The binder, a nanobody, covers two helices and the neighboring loops of an acylphosphatase from Atopobiaceae, a surface that mixes aromatic and aliphatic side chains with glycines and arginines.

Target sequence: MFGLGRKKSTTTKAKRESRPLEPGTRRLRMRFRGEVQGVGFRWTSQLVADRVGCTGWVRNEDDGSVSMELQGTDDQISAWFGGLSGSYARFPIDYRIDEKEDIEPVEGESGFAVRYR

Starting nanobody sequence: EVQLVESGGGLVQPGGSLRLSCAASGFTFSIAGMGWFRQAPGQEREFVALIKTSNGGTDYSDSARGRFTISRDNAKNTVYLQMNSLKPEDTGVYFCAAFVPSPRVPYGYEAYWGQGTQVTVSS

The predicted pose of the binder on its target:
Amino acid sequence: MFGLGRKKSTTTKAKRESRPLEPGTRRLRMRFRGEVQGVGFRWTSQLVADRVGCTGWVRNEDDGSVSMELQGTDDQISAWFGGLSGSYARFPIDYRIDEKEDIEPVEGESGFAVRYR
Amino acid sequence: EVQLVESGGGLVQPGGSLRLSCAASGFTFSIAGMGWFRQAPGQEREFVALIKTSNGGTDYSDSARGRFTISRDNAKNTVYLQMNSLKPEDTGVYFCAAFVPSPRVPYGYEAYWGQGTQVTVSS
Repeated sequence: MFGLGRKKSTTTKAKRESRPLEPGTRRLRMRFRGEVQGVGFRWTSQLVADRVGCTGWVRNEDDGSVSMELQGTDDQISAWFGGLSGSYARFPIDYRIDEKEDIEPVEGESGFAVRYR
Repeated sequence: EVQLVESGGGLVQPGGSLRLSCAASGFTFSIAGMGWFRQAPGQEREFVALIKTSNGGTDYSDSARGRFTISRDNAKNTVYLQMNSLKPEDTGVYFCAAFVPSPRVPYGYEAYWGQGTQVTVSS
């Protein structure tokens, strides 16, 4: 293996660039209820999503629940759930997922956004 | 031991400015996401601003956008919130938060919270 000294750039597989969906991409619509507001849940969701390569969005709802759409391959989505739940292992939060449905994937989406309305 | 110590709160008139600081220790500051949250009496804690670990990307609540600026100084392990054009509804306790990558959980983060600093904007 030869190190060519070319500039160390990320591979051309940029995580958040707009492009056609990878095969096997799924999108989940979810609703979380319980201790999910005021505990950094939305930003933990975003930070984990950014690391695993999921796209989508998360939003606090007026009724105290959190709505989310999460898009990625099965491996990415599994890693996201593992990262999210593990983030609360030391200080557990009590929540449940009241809605969890597959919906149509969105082409050209980049990043995972925290929405405010 | 993770410590987050907020300072810079106080009493200010509507339209005034304050600069909050949060001194951090006990973790590798440069790889943590840092944020500010606030809580008014009888209300749930709400997001104000976040600054990410890489390239310094920022995010703001709608109420903060355009008036508040989050920044960080990795050399001083400190995150700041510059608050301009303050309104009575900005009154509350402002908490620094750190979202630190977990050493135990792949892709996981651990949240730590400061004790808070009081901001009061007189009506």

Every structure and binding outcome here is computed, with nothing measured. Numbering runs sequentially along each chain and follows no antibody scheme. Each trial mutates the binder and is compared with the parent sequence, the best design so far.

What do A32L, F99W and Y109F do together? They are predicted to be damaging. In CDR3, Trp99 trades packing on target Gly40 for a hydrogen bond to Thr44, while Phe109 keeps the tyrosine's contacts. CDR1 position 32 has no steady partner either way. Binder Lys52 loses its salt bridge to target Asp50 and framework packing changes, so the cost may be indirect.

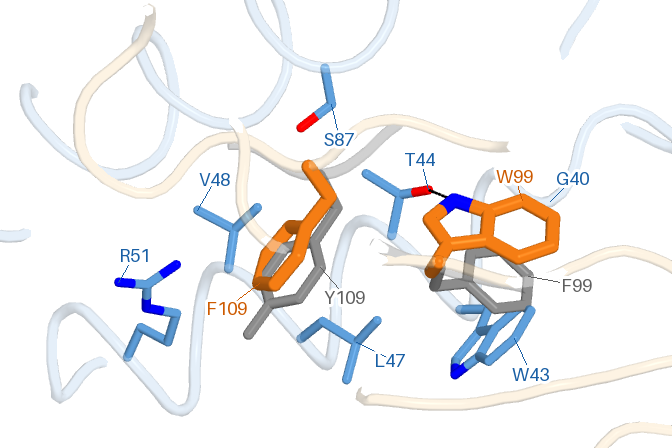
Y109F and F99W near target Trp43, Thr44 and Leu47, with old side chains gray, new ones orange and target residues blue. The close-ups each come from a single predicted structure, whose polar contacts are dashed; the description keeps to bonds found in a majority of the models.

How does D59F fare with Y109L? The pair is predicted to be damaging. Asp59 in CDR2 hydrogen-bonds to target Tyr116, which a phenylalanine side chain cannot do, and binder Tyr109 rests against target Leu47, Val48 and Arg51. The variant has no reliable placement, so the cause stays open.

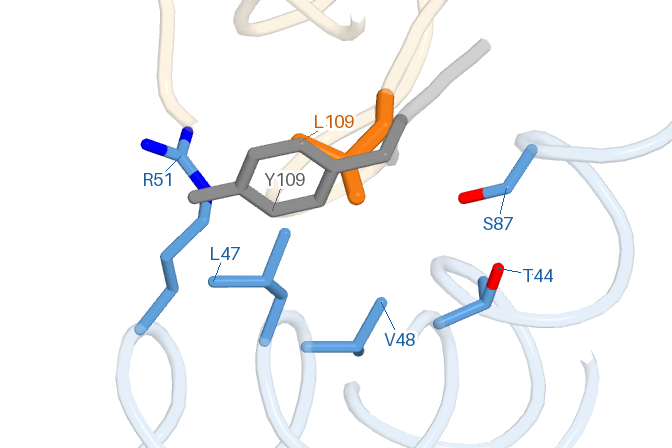
Y109L beside target Leu47, Val48 and Arg51.

What follows from F99D and R104W? These mutations are predicted to be damaging. Binder Trp104 removes a positive charge near target Arg90 but finds no steady partner. Binder Asp99 hydrogen-bonds to target Thr44 and leaves Gly40; placing a carboxylate against nonpolar Trp43 and Leu47 probably costs more than that bond returns.

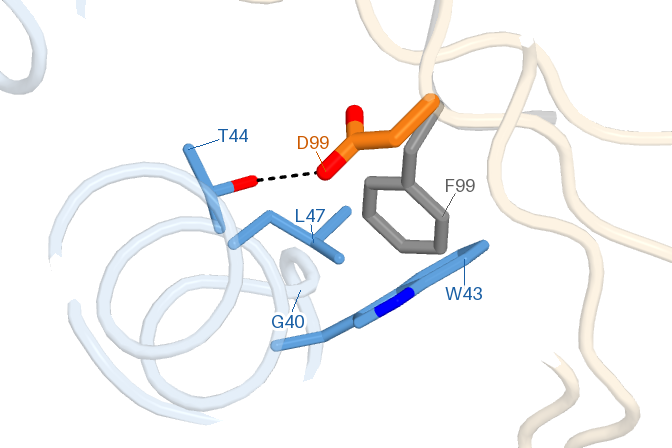
F99D beside target Gly40, Trp43, Thr44 and Leu47.

What if K52R accompanies Y107L? The predicted effect is damaging. In the parent sequence, Lys52 of CDR2 pairs with target Asp50, and Tyr107 of CDR3 lies against target Arg51, Val52 and Ala79. The variant's position is too uncertain to show what replaces these contacts.

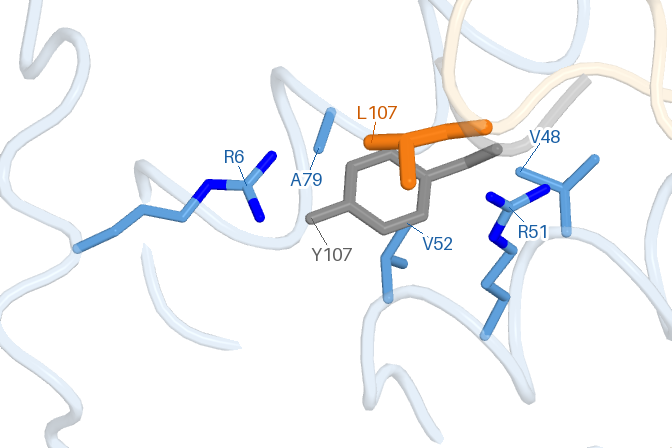
Y107L near target Arg51, Val52 and Ala79.

How do F29S, Y107D and G108A compare? They are predicted to be strongly advantageous, and all enter the parent sequence. Binder Asp107 gives up target Ala79 but still packs against Arg51 and Val52, adding a salt bridge to Arg51. Where binder Gly108 only grazes the helix, alanine's methyl group settles against target Gly83, Gly86 and Ser87, the glycines leaving room for a close approach.

Binder Ala32 also reaches target Leu47, and framework Arg45 hydrogen-bonds to the backbone of target Gly38. CDR1 position 29 makes no steady contact before or after, so the CDR3 mutations are the likelier contributors, though neither is isolated.

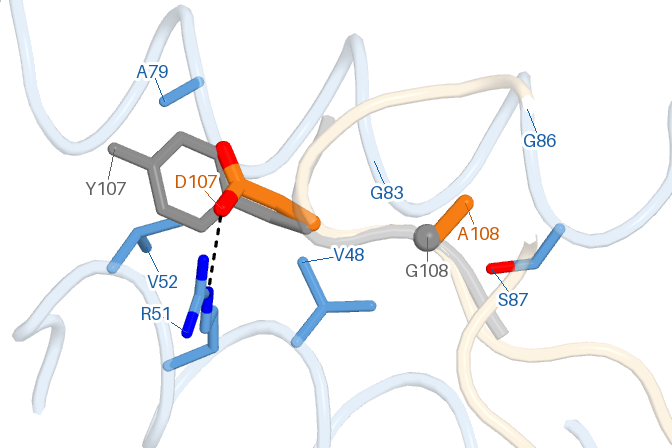
Y107D and G108A near target Arg51, Gly83, Gly86 and Ser87.

What happens with R104I, P106L and Y109K? This set is predicted to be severely damaging, and it yields no dependable complex. Binder Arg104 sits near target Arg90, and binder Pro106 only brushes target Gly83. Lysine at 109 would bring charge to the target's nonpolar Leu47 and Val48, one plausible cause.

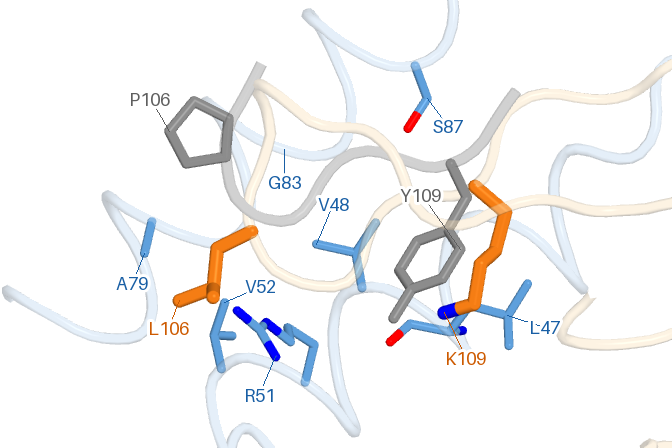
Y109K and P106L laid onto the earlier design's pose, near target Leu47, Val48 and Gly83.

Where do D107Y and E110K lead? Together they are predicted to be severely damaging. Binder Tyr107 regains target Ala79 but forfeits the Arg51 salt bridge. Lys110 replaces a loosely contacting CDR3 glutamate and puts positive charge beside target Arg90. Both mutations plausibly worsen the electrostatic match.

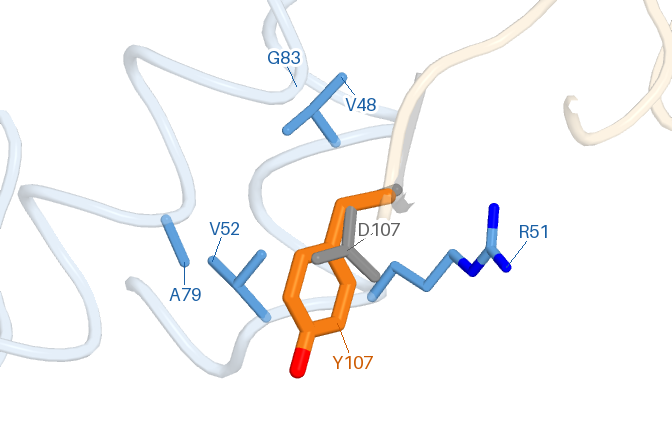
D107Y beside target Arg51, Val52 and Ala79.

What about D107F, Y109N and E110I? They are predicted to be highly damaging, and the binder shifts. Phe107 cannot form the salt bridge to target Arg51. Asn109 keeps the backbone hydrogen bond with target Ser87 but loses Leu47 and Val48. Ile110 now packs against target Arg90, apparently too little to compensate.

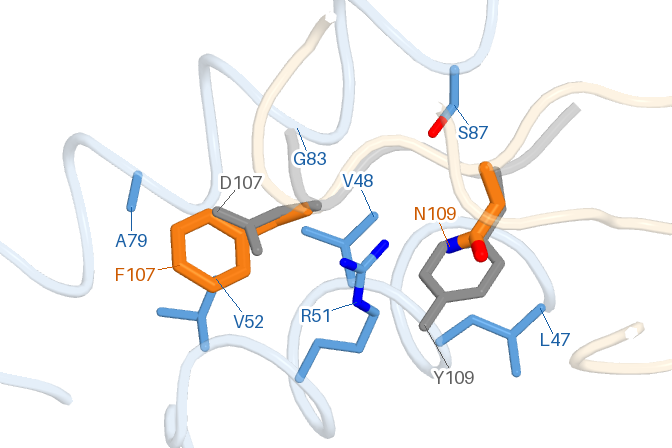
D107F and Y109N near target Leu47, Val48, Arg51 and Ser87.

How does the design respond to A108G and Y109F? The change is predicted to be severely damaging. Binder Phe109 retains the tyrosine's contacts, whereas Gly108 loses the snug fit against target Gly83, Gly86 and Ser87. Binder Arg45 also releases target Gly38. The missing methyl group is the likelier cause.

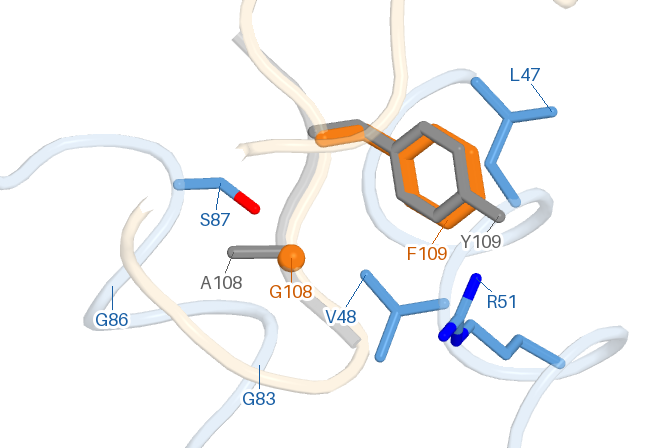
Y109F and A108G near target Leu47, Gly83, Gly86 and Ser87.

And D107Y combined with A108G and Y109F? This too is predicted to be severely damaging. Binder Phe109 still covers target Leu47 and Val48, but both the salt bridge to target Arg51 and the alanine's packing disappear, probably undoing the earlier gain.

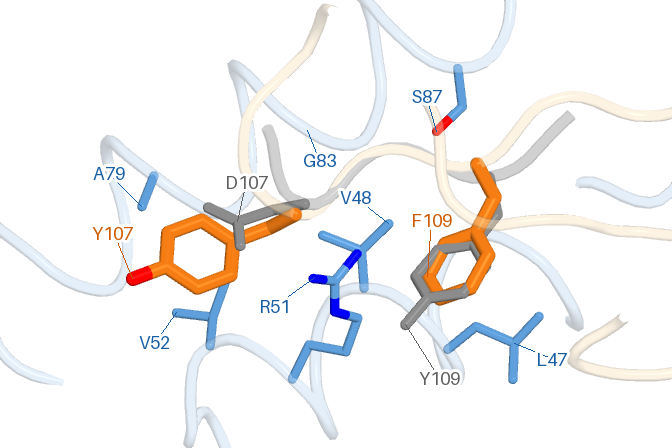
Y109F and D107Y near target Leu47, Arg51 and Val52.

What do K52R and F99W bring? They are predicted to be advantageous, and both are carried forward. Binder Arg52 hydrogen-bonds to target Gln46, as lysine does in the parent sequence. Trp99 leaves target Gly40 but stays against Trp43 and Leu47 and hydrogen-bonds to Thr44, while framework Phe37 gains target Gly38.

An indole offers both a broad nonpolar face and a hydrogen-bond donor, which may suit this spot. However, F99W also belongs to the damaging first trial, so its companions appear to matter.

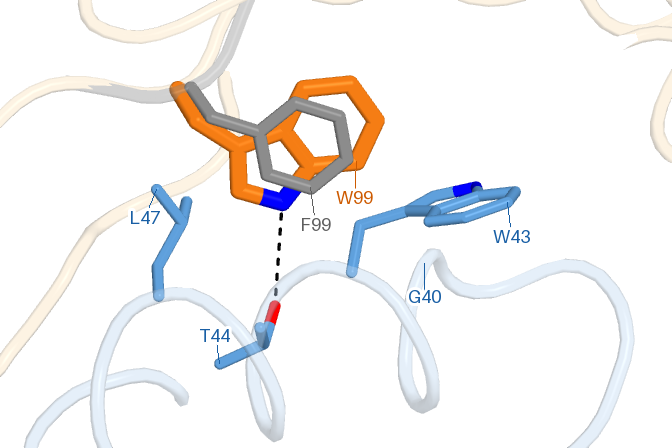
F99W beside target Gly40, Trp43, Thr44 and Leu47.

What results from R52K, W99Y and D107Y? The combination is predicted to be damaging. Binder Lys52 exchanges the hydrogen bond with target Gln46 for packing there and a salt bridge to Asp50. Tyr99 keeps target Trp43 and Leu47 without the Thr44 bond, and Tyr107 loses the salt bridge to target Arg51. These losses seem to outweigh the new ion pair.

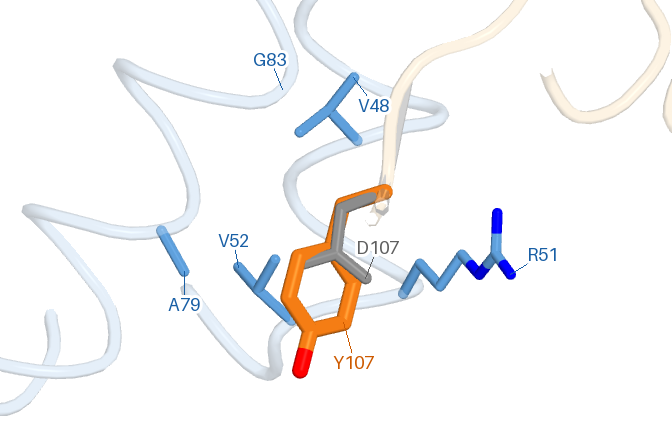
D107Y near target Arg51, Val52 and Ala79.

How do A32L and Y109F fare together? They are predicted to be tolerated, with essentially no change, and the parent sequence stays. Binder Leu32 only skims target Trp43 and Leu47, whereas alanine packs against Leu47. Phe109 preserves the tyrosine's packing and the backbone hydrogen bond with target Ser87, suggesting that the hydroxyl matters little.

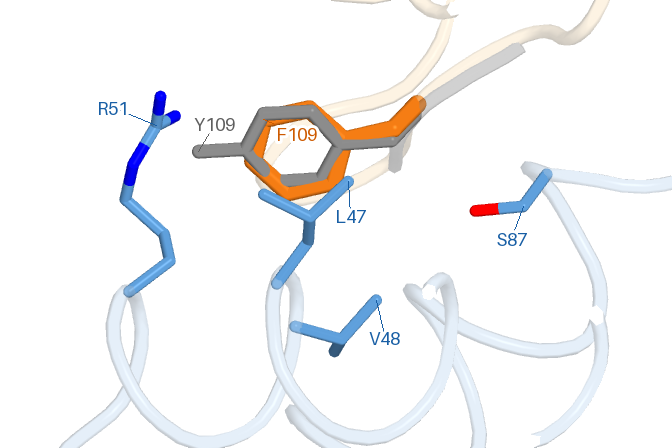
Y109F beside target Leu47, Val48, Arg51 and Ser87.

What is the effect of E110I with A111L? The pair is predicted to be advantageous and joins the parent sequence. Binder Ile110 gives up the glutamate's salt bridge to target Arg90 and instead packs against Ser87, Arg90 and Phe91. Position 111 moves from brushing target Arg90 to brushing Val39, Gly40 and Phe91, and binder Tyr112 also gains target Phe91. Broader nonpolar contact may be worth more here than the ion pair, although the mutations are not separated.

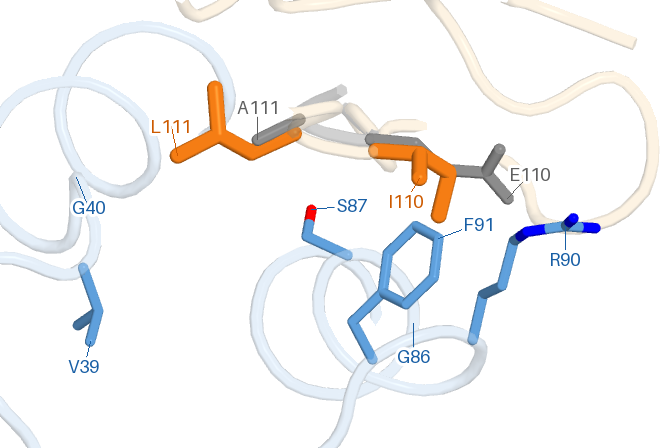
E110I and A111L near target Val39, Ser87, Arg90 and Phe91.

What comes of R52Q, A108Y and Y109L? They are predicted to be severely damaging. Binder Gln52 still bonds to target Gln46, and Leu109 still meets target Leu47 and Val48. Tyr108, however, sits on target Gly82 and Gly83, away from Gly86 and Ser87. The binder shifts, losing contacts made by its Ala32, Arg45 and Phe47, perhaps because the ring cannot fit where the methyl does.

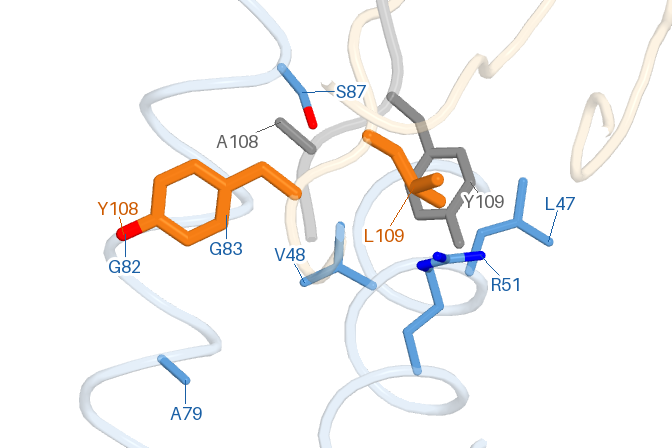
Y109L and A108Y near target Leu47, Gly82, Gly83 and Ser87.

What if Y109G is paired with Y112E? The predicted effect is highly damaging, with no trustworthy placement. The mutations remove the binder rings that cover target Leu47 and Val48, and target Phe91, respectively, so lost nonpolar packing is a reasonable inference.

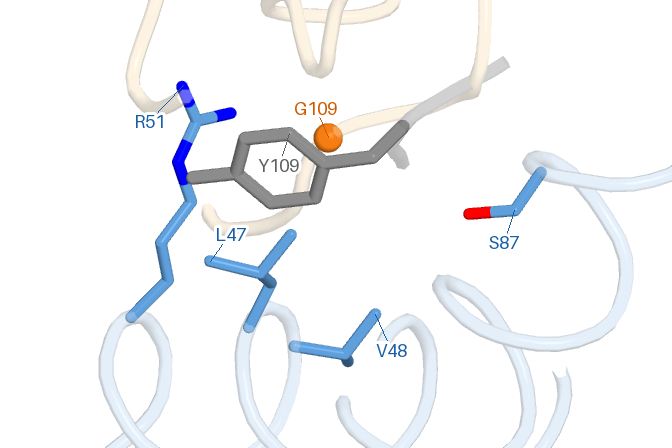
Y109G beside target Leu47, Val48 and Ser87.

How do R52H and L111F perform? They are predicted to be severely damaging. Histidine may not reach target Gln46 as arginine does, and phenylalanine may crowd the target loops that binder Leu111 just grazes. Without a credible complex, contacts cannot settle the matter.

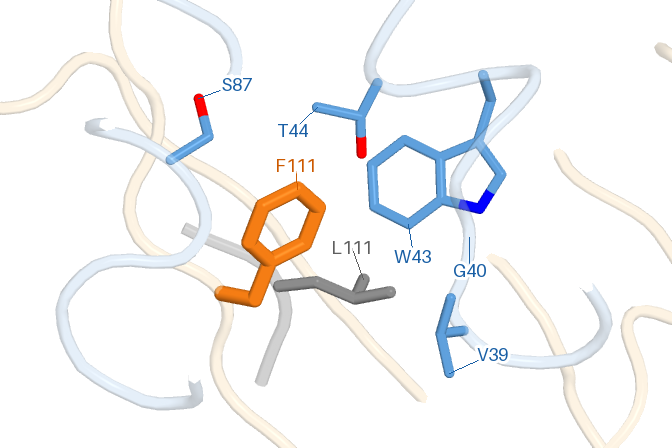
L111F near target Val39, Gly40 and Trp43.

The best design overall carries F29S, K52R, F99W, Y107D, G108A, E110I and A111L. Together they are predicted to be strongly advantageous over the start, and the interface is modelled with confidence.

Final sequence: EVQLVESGGGLVQPGGSLRLSCAASGFTSSIAGMGWFRQAPGQEREFVALIRTSNGGTDYSDSARGRFTISRDNAKNTVYLQMNSLKPEDTGVYFCAAWVPSPRVPDAYILYWGQGTQVTVSS

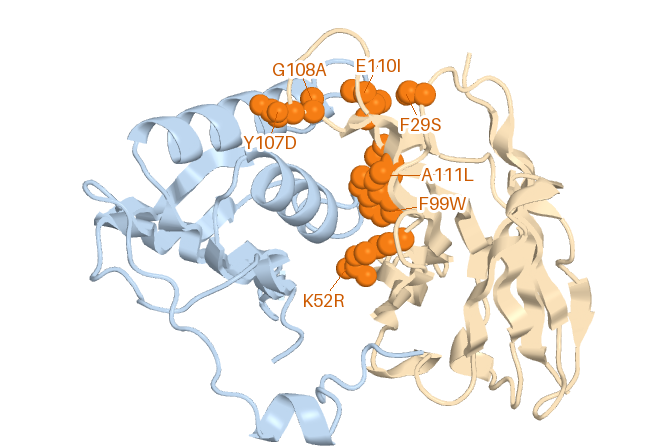
The whole final complex, with the target pale blue, the binder pale orange and side chains that differ from the start as orange spheres.

Against this target, the predictions favor an interface led by CDR3. They favor tryptophan at binder position 99 for target Trp43, Thr44 and Leu47; aspartate at 107 for target Arg51; and alanine at 108 against the glycine-rich helix. An aromatic ring at 109 suits target Leu47 and Val48, while isoleucine at 110 and tyrosine at 112 cover target Phe91. In support, binder Phe37, Phe47 and Leu50 surround target Trp43, and binder Arg52 and Asp59 hydrogen-bond to target Gln46 and Tyr116, respectively.

The predictions disfavor a negative charge at 99, loss of the acid at 107, glycine or a bulky ring at 108, tiny or strongly polar residues at 109, and lysine at 110 beside target Arg90. Because every trial combines mutations, each of these preferences remains an inference.